# Antibody loops against a helical surface of ZapA

Target, cell division protein ZapA from Alphaproteobacteria: MSEVEVAINGRKYQIACDDGQEAHLNRLGEYVDRRVKELVTAVGQVGDSRLLVMVSLMIADELAESSSDSKPSTSEADLSVSSEQLEDRVSEIVDAAAARIEAATAGIAAKAVL

Starting antibody Fv: VH: QVQLVQSGAEVKKPGSSVKVSCKASGGSITNSIVSWVRQAPGQGLEWMGWILLLFDIENYAQKFQGRVIITADESSNTAYMELNSLKSEDTAVYYCAKKENKSKRLYSILFGKELNIWGQGTMVTVSS VL: DIVLTQTPLSLPVSLGDQASISCRSSQSVVDTLFLNDFHWYLQKPGQSPKLLIYKVSNRFSGVPDRFSGSGSGTDFTLKISRVEAEDLGVYFCSQYSGGLRKTFGAGTKLELK

A model of the two together, with the target as the first chain:
Amino acid sequence: MSEVEVAINGRKYQIACDDGQEAHLNRLGEYVDRRVKELVTAVGQVGDSRLLVMVSLMIADELAESSSDSKPSTSEADLSVSSEQLEDRVSEIVDAAAARIEAATAGIAAKAVL
Amino acid sequence: QVQLVQSGAEVKKPGSSVKVSCKASGGSITNSIVSWVRQAPGQGLEWMGWILLLFDIENYAQKFQGRVIITADESSNTAYMELNSLKSEDTAVYYCAKKENKSKRLYSILFGKELNIWGQGTMVTVSS
Amino acid sequence: DIVLTQTPLSLPVSLGDQASISCRSSQSVVDTLFLNDFHWYLQKPGQSPKLLIYKVSNRFSGVPDRFSGSGSGTDFTLKISRVEAEDLGVYFCSQYSGGLRKTFGAGTKLELK
Repeated sequence: MSEVEVAINGRKYQIACDDGQEAHLNRLGEYVDRRVKELVTAVGQVGDSRLLVMVSLMIADELAESSSDSKPSTSEADLSVSSEQLEDRVSEIVDAAAARIEAATAGIAAKAVL
Repeated sequence: QVQLVQSGAEVKKPGSSVKVSCKASGGSITNSIVSWVRQAPGQGLEWMGWILLLFDIENYAQKFQGRVIITADESSNTAYMELNSLKSEDTAVYYCAKKENKSKRLYSILFGKELNIWGQGTMVTVSS
Repeated sequence: DIVLTQTPLSLPVSLGDQASISCRSSQSVVDTLFLNDFHWYLQKPGQSPKLLIYKVSNRFSGVPDRFSGSGSGTDFTLKISRVEAEDLGVYFCSQYSGGLRKTFGAGTKLELK
């Protein structure tokens, strides 16, 4: 049993993992952090919760686009096994993220702080 | 195609407020960044701010911070710009503008900010 | 915020001339994550501005190929190979620096001599 520290937009998160998963989780954390930095450049520091929901939707959108388009040049046998697992995970994330955005949007509008 | 139709010209006194509307047709105001730009007579273009209603995010030019409020209403497909504490130098044509988003991709919504759809402009005259 | 300096502010031409308009940014945009969000607009008398060139060098739909944009870093140029009467008006550069805030140049009036 191991633990990885992932930094996203300057906030640190401890994530438990199986031994040998540390490098993989670090790469995923670095990817998400880069995408959050892109969002901050585009929309500003609008709060960690909102940024994380937005980056989750953006990544899910990209994955859904990739699944619905043709798959031109990459080895499809290896990718299609991975892609099915990712599609299941992304579908769950998209549903949860949509609900969270609707709740966060309603909560922000109800505060009338803008 | 997408069109932006703005409210009519207004004459205002110093110290008052103005609220200009910008109604979209042929596309949603919710899923695109809507920008407001003004032009004083004989002068250049001055960016005021933008709104992205989908995520309830606004950004304003520093010059207008505290005086401008940009809002949007999904049900009427209309964006609004309110400028408070008007001065004579606020006399200008006020434009709303947006990118025509042919893609529904979030990346295209968030990162493409060229303004290829412009409203007709609303003249606001501030005089005593 | 970025300051965009256009030169010249007035450009008198004869029809058929080549025209060149410069725009200099006070800050280099080196963010490879997104955006050469640098654009050119044309405003003809009595009209709203219209997009001419987007992302430095891409002509917007319906823009004649006599228009070309180029540049990188802090220096950008709009060229018109052969000026026609319909090209007269005020040209504005714009840049969306840091992703958040937009800036326009002061404009270059292209007018007949």

The site was mostly helical. It combined hydrophobic Leu39, Val43, Met54, Leu57 and Met58 with charged Glu38, Arg50, Asp61 and Glu65, while Gly44 and Val46 lay in a loop. Nothing was measured in a lab: structures were computed, and outcomes were judged from the predicted interfaces.

H: and L: mark the binder's heavy and light chains, each numbered sequentially, and unprefixed residues belong to the target. Each trial was built on the best design so far, called the parent.

## CDR-H2 and neighboring loops

Trial 1 combined H:Trp50Ile, H:Phe55Tyr and L:Asp31Thr. H:Trp50 had rested on Val43, H:Phe55 had touched Met54 and Ile101 and made a backbone hydrogen bond to Arg50, and L:Asp31 had no steady contact. With these swaps, the binder was predicted to bind far more loosely. No reliable pose emerged. Losing the broad indole or adding a hydroxyl near Met54 may have hurt, but the swaps could not be separated.

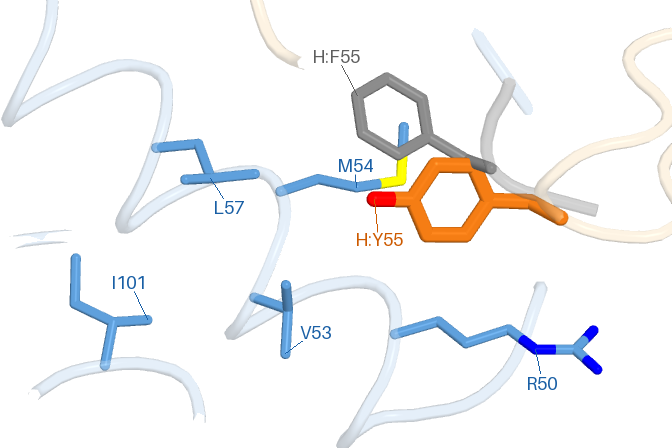
H:Phe55Tyr near Arg50, Met54, Leu57 and Ile101, with the old side chain gray, the new one orange and target residues blue. Dashes in these pictures mark polar contacts in a single prediction; only those that persist from model to model count as bonds in the text.

Trial 2 made H:Trp50Phe, H:Ile57Thr and H:Leu106His. H:Trp50 had covered Val43, and H:Ile57 had nestled among Val43, Val46, Arg50 and Met54. H:Leu106 had touched Leu57 and Asp61, with a backbone hydrogen bond to the latter. This binder was expected to bind far less avidly than the parent. Its placement was again uncertain. A smaller ring and two more polar side chains plausibly weakened the hydrophobic packing, though none could be blamed alone.

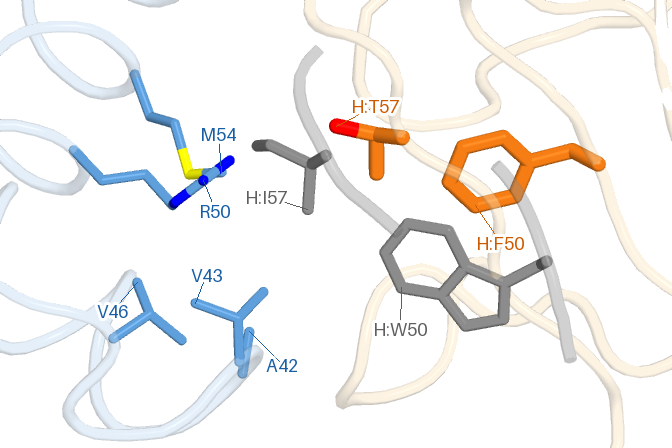
H:Ile57Thr and H:Trp50Phe beside Val43, Val46, Arg50 and Met54.

## The margins of CDR-H3 and CDR-L1

Trial 3 tested H:Gly112Asp, at a CDR-H3 position with no steady target contact. The modelled complex appeared more stable than the parent's, and the swap was kept. The aspartate also made no lasting contact, and H:Ile57 lost its packing against Arg50, so the contacts did not explain the gain. Replacing a flexible glycine may have steadied the loop.

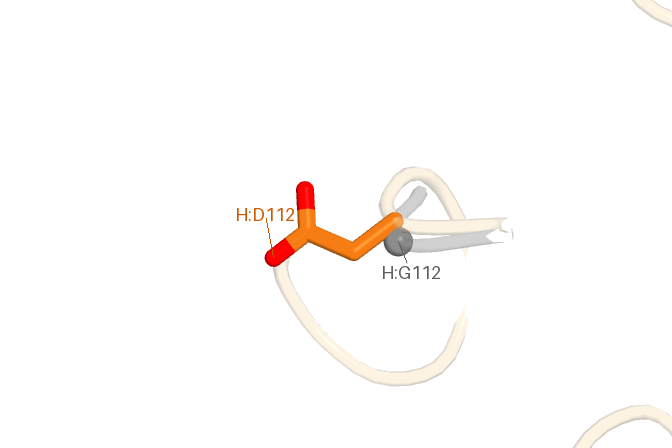
H:Gly112Asp, with the old binder laid onto the new pose and no target residue close enough to draw.

Trial 4 introduced L:Leu35His in CDR-L1, where the leucine had no regular partner on the target. The resulting binder was predicted to grip about as firmly as the parent, which stayed in place. The histidine found no partner either, although H:Ile57 regained Arg50. The position seemed to tolerate a polar ring.

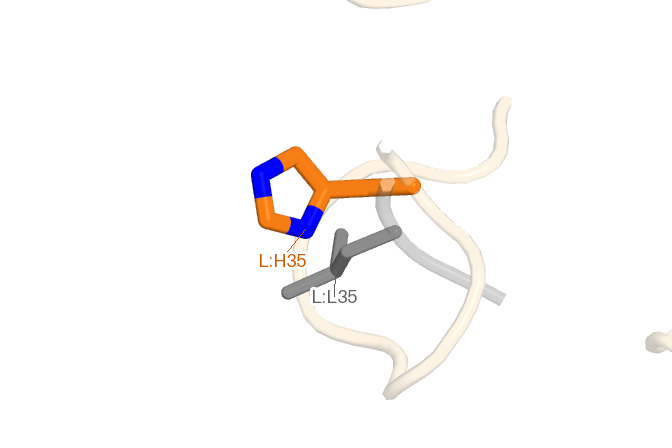
L:Leu35His, with the old binder overlaid on the new pose and no target residue within drawing range.

Trial 5 joined H:Asn116Ser, L:Thr32Ser and L:Leu33Pro. None of the old residues steadily touched the target in the parent, although L:Leu33 had met Glu38 in the starting design. Predicted binding became tighter, and all three swaps were carried forward. L:Pro33 lay against Glu38, L:Tyr96 gained a hydrogen bond to the Thr41 backbone, and neither serine made steady contact. Proline may have favored a useful CDR-L1 shape, but its share was not isolated.

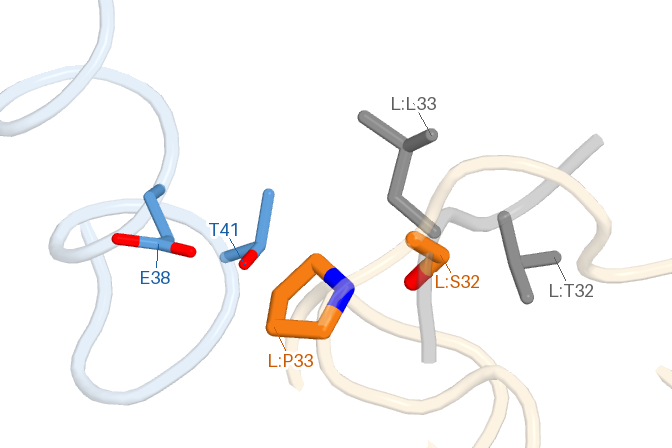
L:Leu33Pro and L:Thr32Ser near Glu38 and Thr41, with the old binder overlaid on the new pose.

## CDR-H3 and the light-chain loops

Trial 6 paired H:Leu110Ile with L:Val30Glu. H:Leu110 had only grazed Leu39, Ala42, Val43, Met54 and Met58, and L:Val30 had no steady contact. The variant was expected to bind more avidly and became the parent. H:Ile110 settled against Leu39, Met54 and Met58, and H:Phe111 gained packing on Leu39. L:Glu30 stayed out of contact, and the two light-chain contacts gained in trial 5 disappeared. Isoleucine, which branches closer to the backbone, probably fitted this hydrophobic patch better, although the glutamate could have contributed.

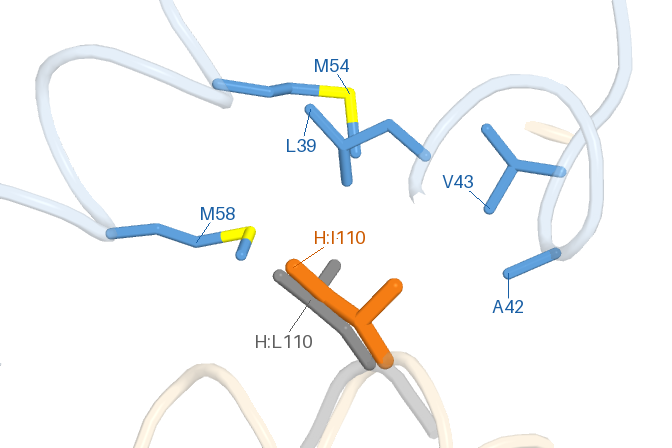
H:Leu110Ile among Leu39, Ala42, Val43, Met54 and Met58.

Trial 7 made H:Ile29Val, L:Phe34Leu and L:Asp37Gln. Only L:Phe34 had steadily touched the target, at Glu38 and Thr41. The computed complex appeared about as stable as the parent's, and the swaps were not kept. L:Leu34 retained only Glu38, which L:Leu35 now also reached, while the other two new residues made no steady contact. The H:Phe55 bond to Arg50 and the H:Ile110 contact with Leu39 were lost. Aliphatic packing on Glu38 may have partly replaced the ring.

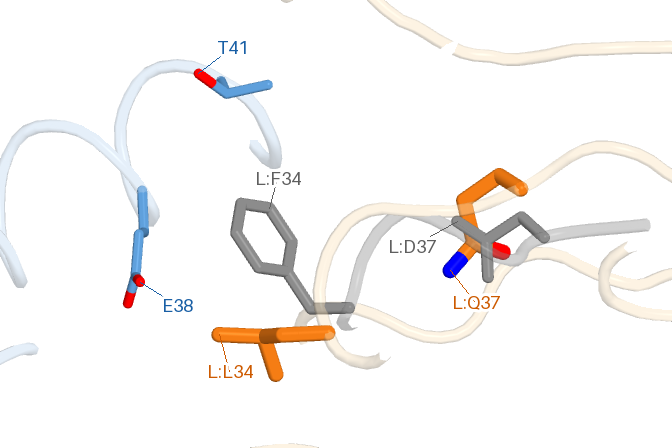
L:Phe34Leu and L:Asp37Gln near Glu38 and Thr41.

Trial 8 combined H:Glu100Asp, at a position without steady contact, and L:Gly98Asp, where the glycine had brushed Thr41. The predicted grip was about as firm as before, so the parent was retained. H:Asp100 remained unengaged, L:Asp98 still only brushed Thr41, and H:Ile110 lost Met58. Both carboxylates probably lay too far out to matter much.

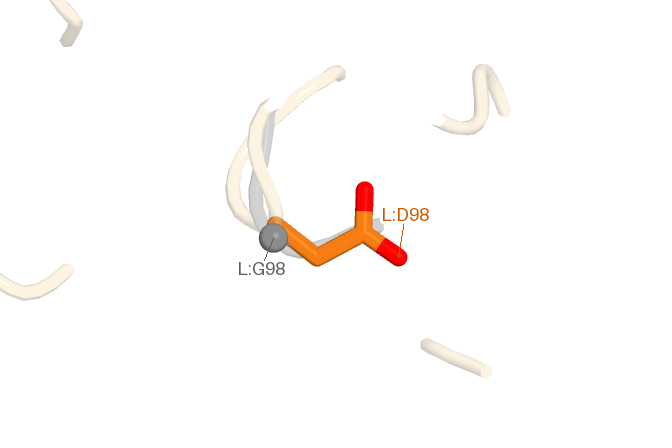
L:Gly98Asp, with no target residue near enough to draw.

Trial 9 tested L:Phe38Val, removing a CDR-L1 ring that had no steady target contact. The binder was predicted to bind much as before, and the swap was set aside. Valine changed no contacts, suggesting that the interface did not depend on this ring.

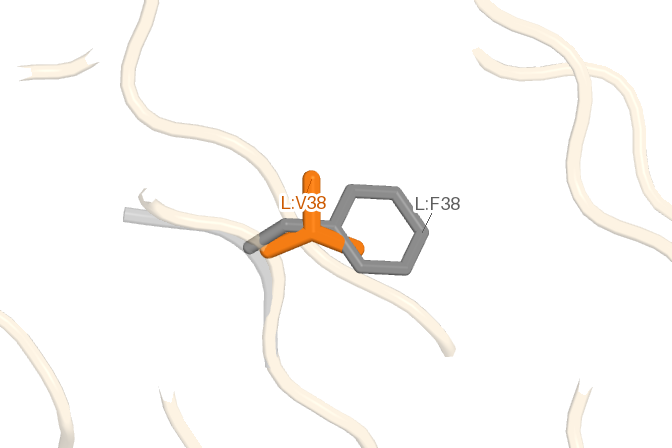
L:Phe38Val, with the old binder laid onto the new pose and no target residue close enough to show.

Trial 10 made H:Tyr107Gln, where the tyrosine had lightly touched Arg35, Glu38 and Met58. This binder was expected to bind about as avidly as the parent and was not adopted. Glutamine skimmed Arg35, Met58 and Glu62. Trading one set of glancing contacts for another apparently cost little.

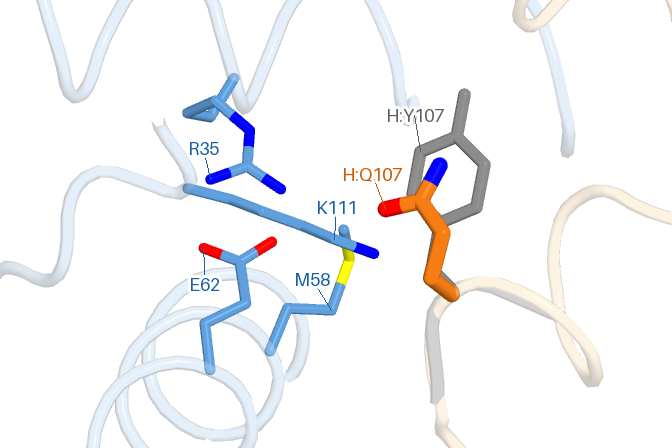
H:Tyr107Gln near Arg35, Met58 and Glu62, with the old binder overlaid on the new pose.

## CDR-H3 around Leu39 and Met58

Trial 11 introduced H:Phe111Asp. The phenylalanine had lain against Glu38, Leu39, Ala42 and Met58. The modelled complex appeared far less stable, and the parent stayed. Aspartate held none of those contacts. H:Ile110 lost Met54 and H:Phe55 lost its bond to Arg50, although H:Tyr107 gained Arg35 and Met58. A short, charged side chain probably could not cover this hydrophobic surface, and Glu38 may have repelled it.

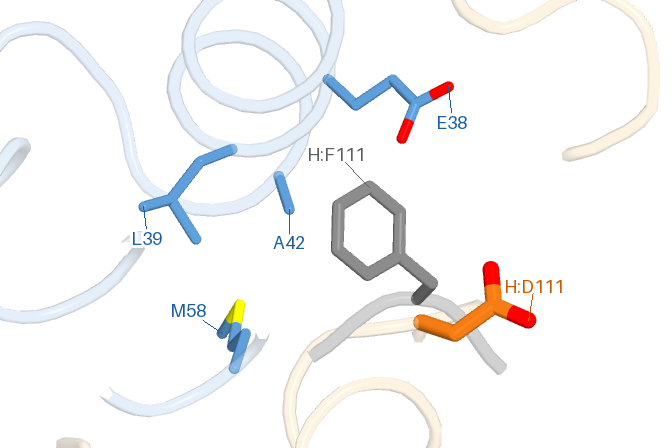
H:Phe111Asp beside Glu38, Leu39, Ala42 and Met58.

Trial 12 replaced the same ring, with the same four partners, through H:Phe111Leu. The binder was predicted to grip far less firmly, and the swap was dropped. Leucine only grazed Glu38, Leu39 and Ala42. H:Tyr107 again gained Met58, and the H:Phe55 bond to Arg50 again vanished. Together with trial 11, this suggested that hydrophobicity alone was insufficient and that the ring's reach and flat face mattered.

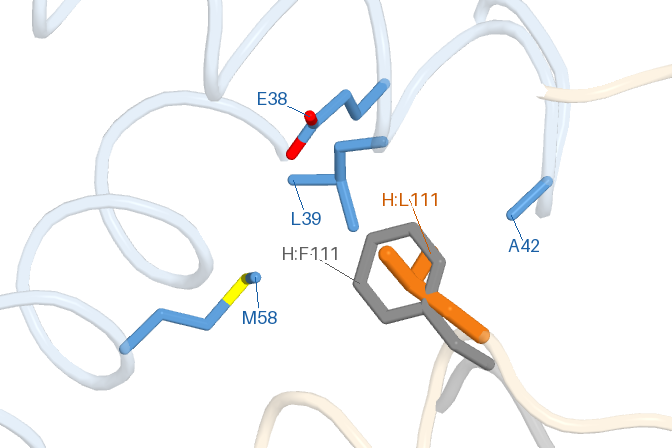
H:Phe111Leu beside Glu38, Leu39, Ala42 and Met58.

Trial 13 tested H:Ile110Trp, where isoleucine had contacted Leu39, Met54 and Met58. Predicted binding became far looser, so isoleucine was retained. Tryptophan lay on Met54 and Leu57 instead, and H:Leu106 lost Met58. L:Pro33 reached Thr41 and H:Leu54 reached Glu102, but H:Glu74 also came close to that like-charged residue. The indole was probably too bulky for the patch and shifted the binder.

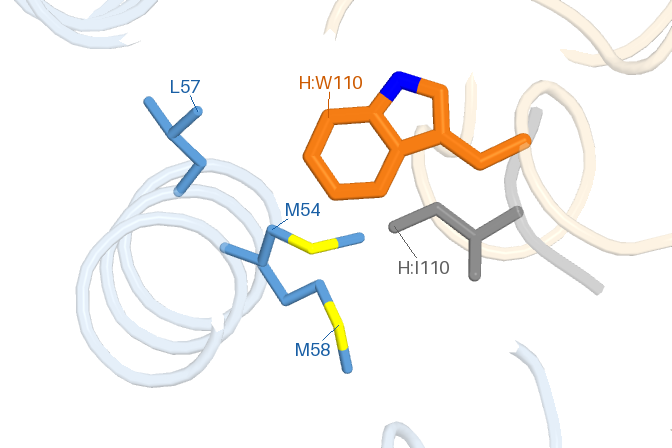
H:Ile110Trp near Met54, Leu57 and Met58, with the old binder overlaid on the new pose.

Trial 14 combined H:Ile110Leu, H:Lys113Gln and L:Leu35Pro. H:Ile110 had touched Leu39, Met54 and Met58, H:Lys113 had hydrogen-bonded to the Ala42 backbone, and L:Leu35 had no steady contact. This binder was expected to bind far less avidly and was not kept. H:Leu110 held both methionines but missed Leu39, and neither H:Gln113 nor L:Pro35 made steady contact. L:Leu100 lost Val43, while L:Pro33 and the L:Gly99 backbone engaged Thr41. The lost Leu39 packing and Ala42 bond were plausible causes, though the proline could also have reshaped CDR-L1.

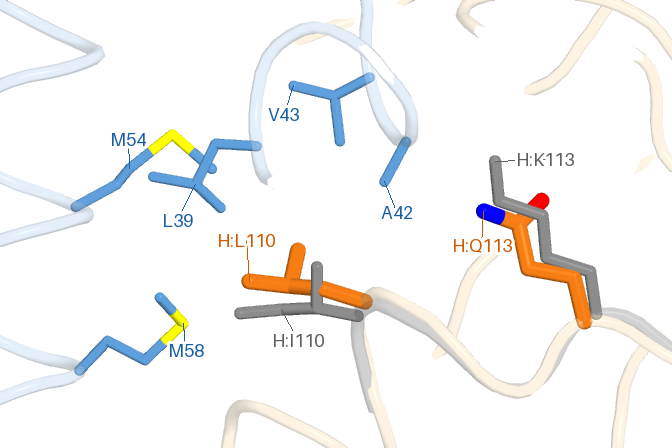
H:Ile110Leu and H:Lys113Gln near Leu39, Ala42, Val43, Met54 and Met58, with the old binder overlaid on the new pose.

## The whole interface

The best design came from trial 6 and carried H:Leu110Ile, H:Gly112Asp, H:Asn116Ser, L:Val30Glu, L:Thr32Ser and L:Leu33Pro. It had a confidently modelled interface and was predicted to bind far better than the start.

Final sequence: VH: QVQLVQSGAEVKKPGSSVKVSCKASGGSITNSIVSWVRQAPGQGLEWMGWILLLFDIENYAQKFQGRVIITADESSNTAYMELNSLKSEDTAVYYCAKKENKSKRLYSIIFDKELSIWGQGTMVTVSS VL: DIVLTQTPLSLPVSLGDQASISCRSSQSVEDSPFLNDFHWYLQKPGQSPKLLIYKVSNRFSGVPDRFSGSGSGTDFTLKISRVEAEDLGVYFCSQYSGGLRKTFGAGTKLELK

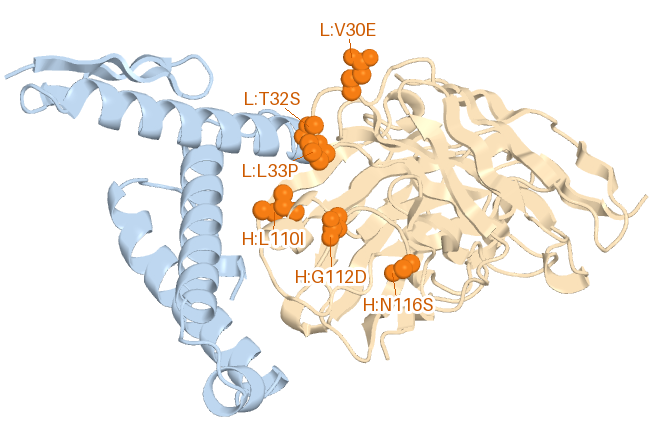
The final complex, with the target pale blue, the binder pale orange and side chains that differ from the start as orange spheres.

The predictions favored a closely fitted hydrophobic pair in CDR-H3, with compact H:Ile110 on Leu39, Met54 and Met58, and aromatic H:Phe111 across Glu38, Leu39, Ala42 and Met58. They also favored keeping H:Trp50, H:Phe55, H:Ile57 and H:Leu106 over the surface formed by Val43, Val46, Met54 and Leu57, although those residues were only changed in groups.

Polar contacts ringed this core. H:Arg105, never varied, formed salt bridges with Asp61 and Glu65. H:Lys113 and H:Asn59 bonded to the backbones of Ala42 and Val43, and H:Phe55 and H:Asp56 made backbone hydrogen bonds to Arg50. The light chain added packing through L:Phe34 and L:Leu100.

Peripheral positions such as H:Tyr107 and L:Phe38 tolerated change, and aspartate was favored over glycine at H:112 without a steady contact. The predictions argued against shrinking or charging H:Phe111, putting a bulky ring at H:110, or disturbing several established contacts at once.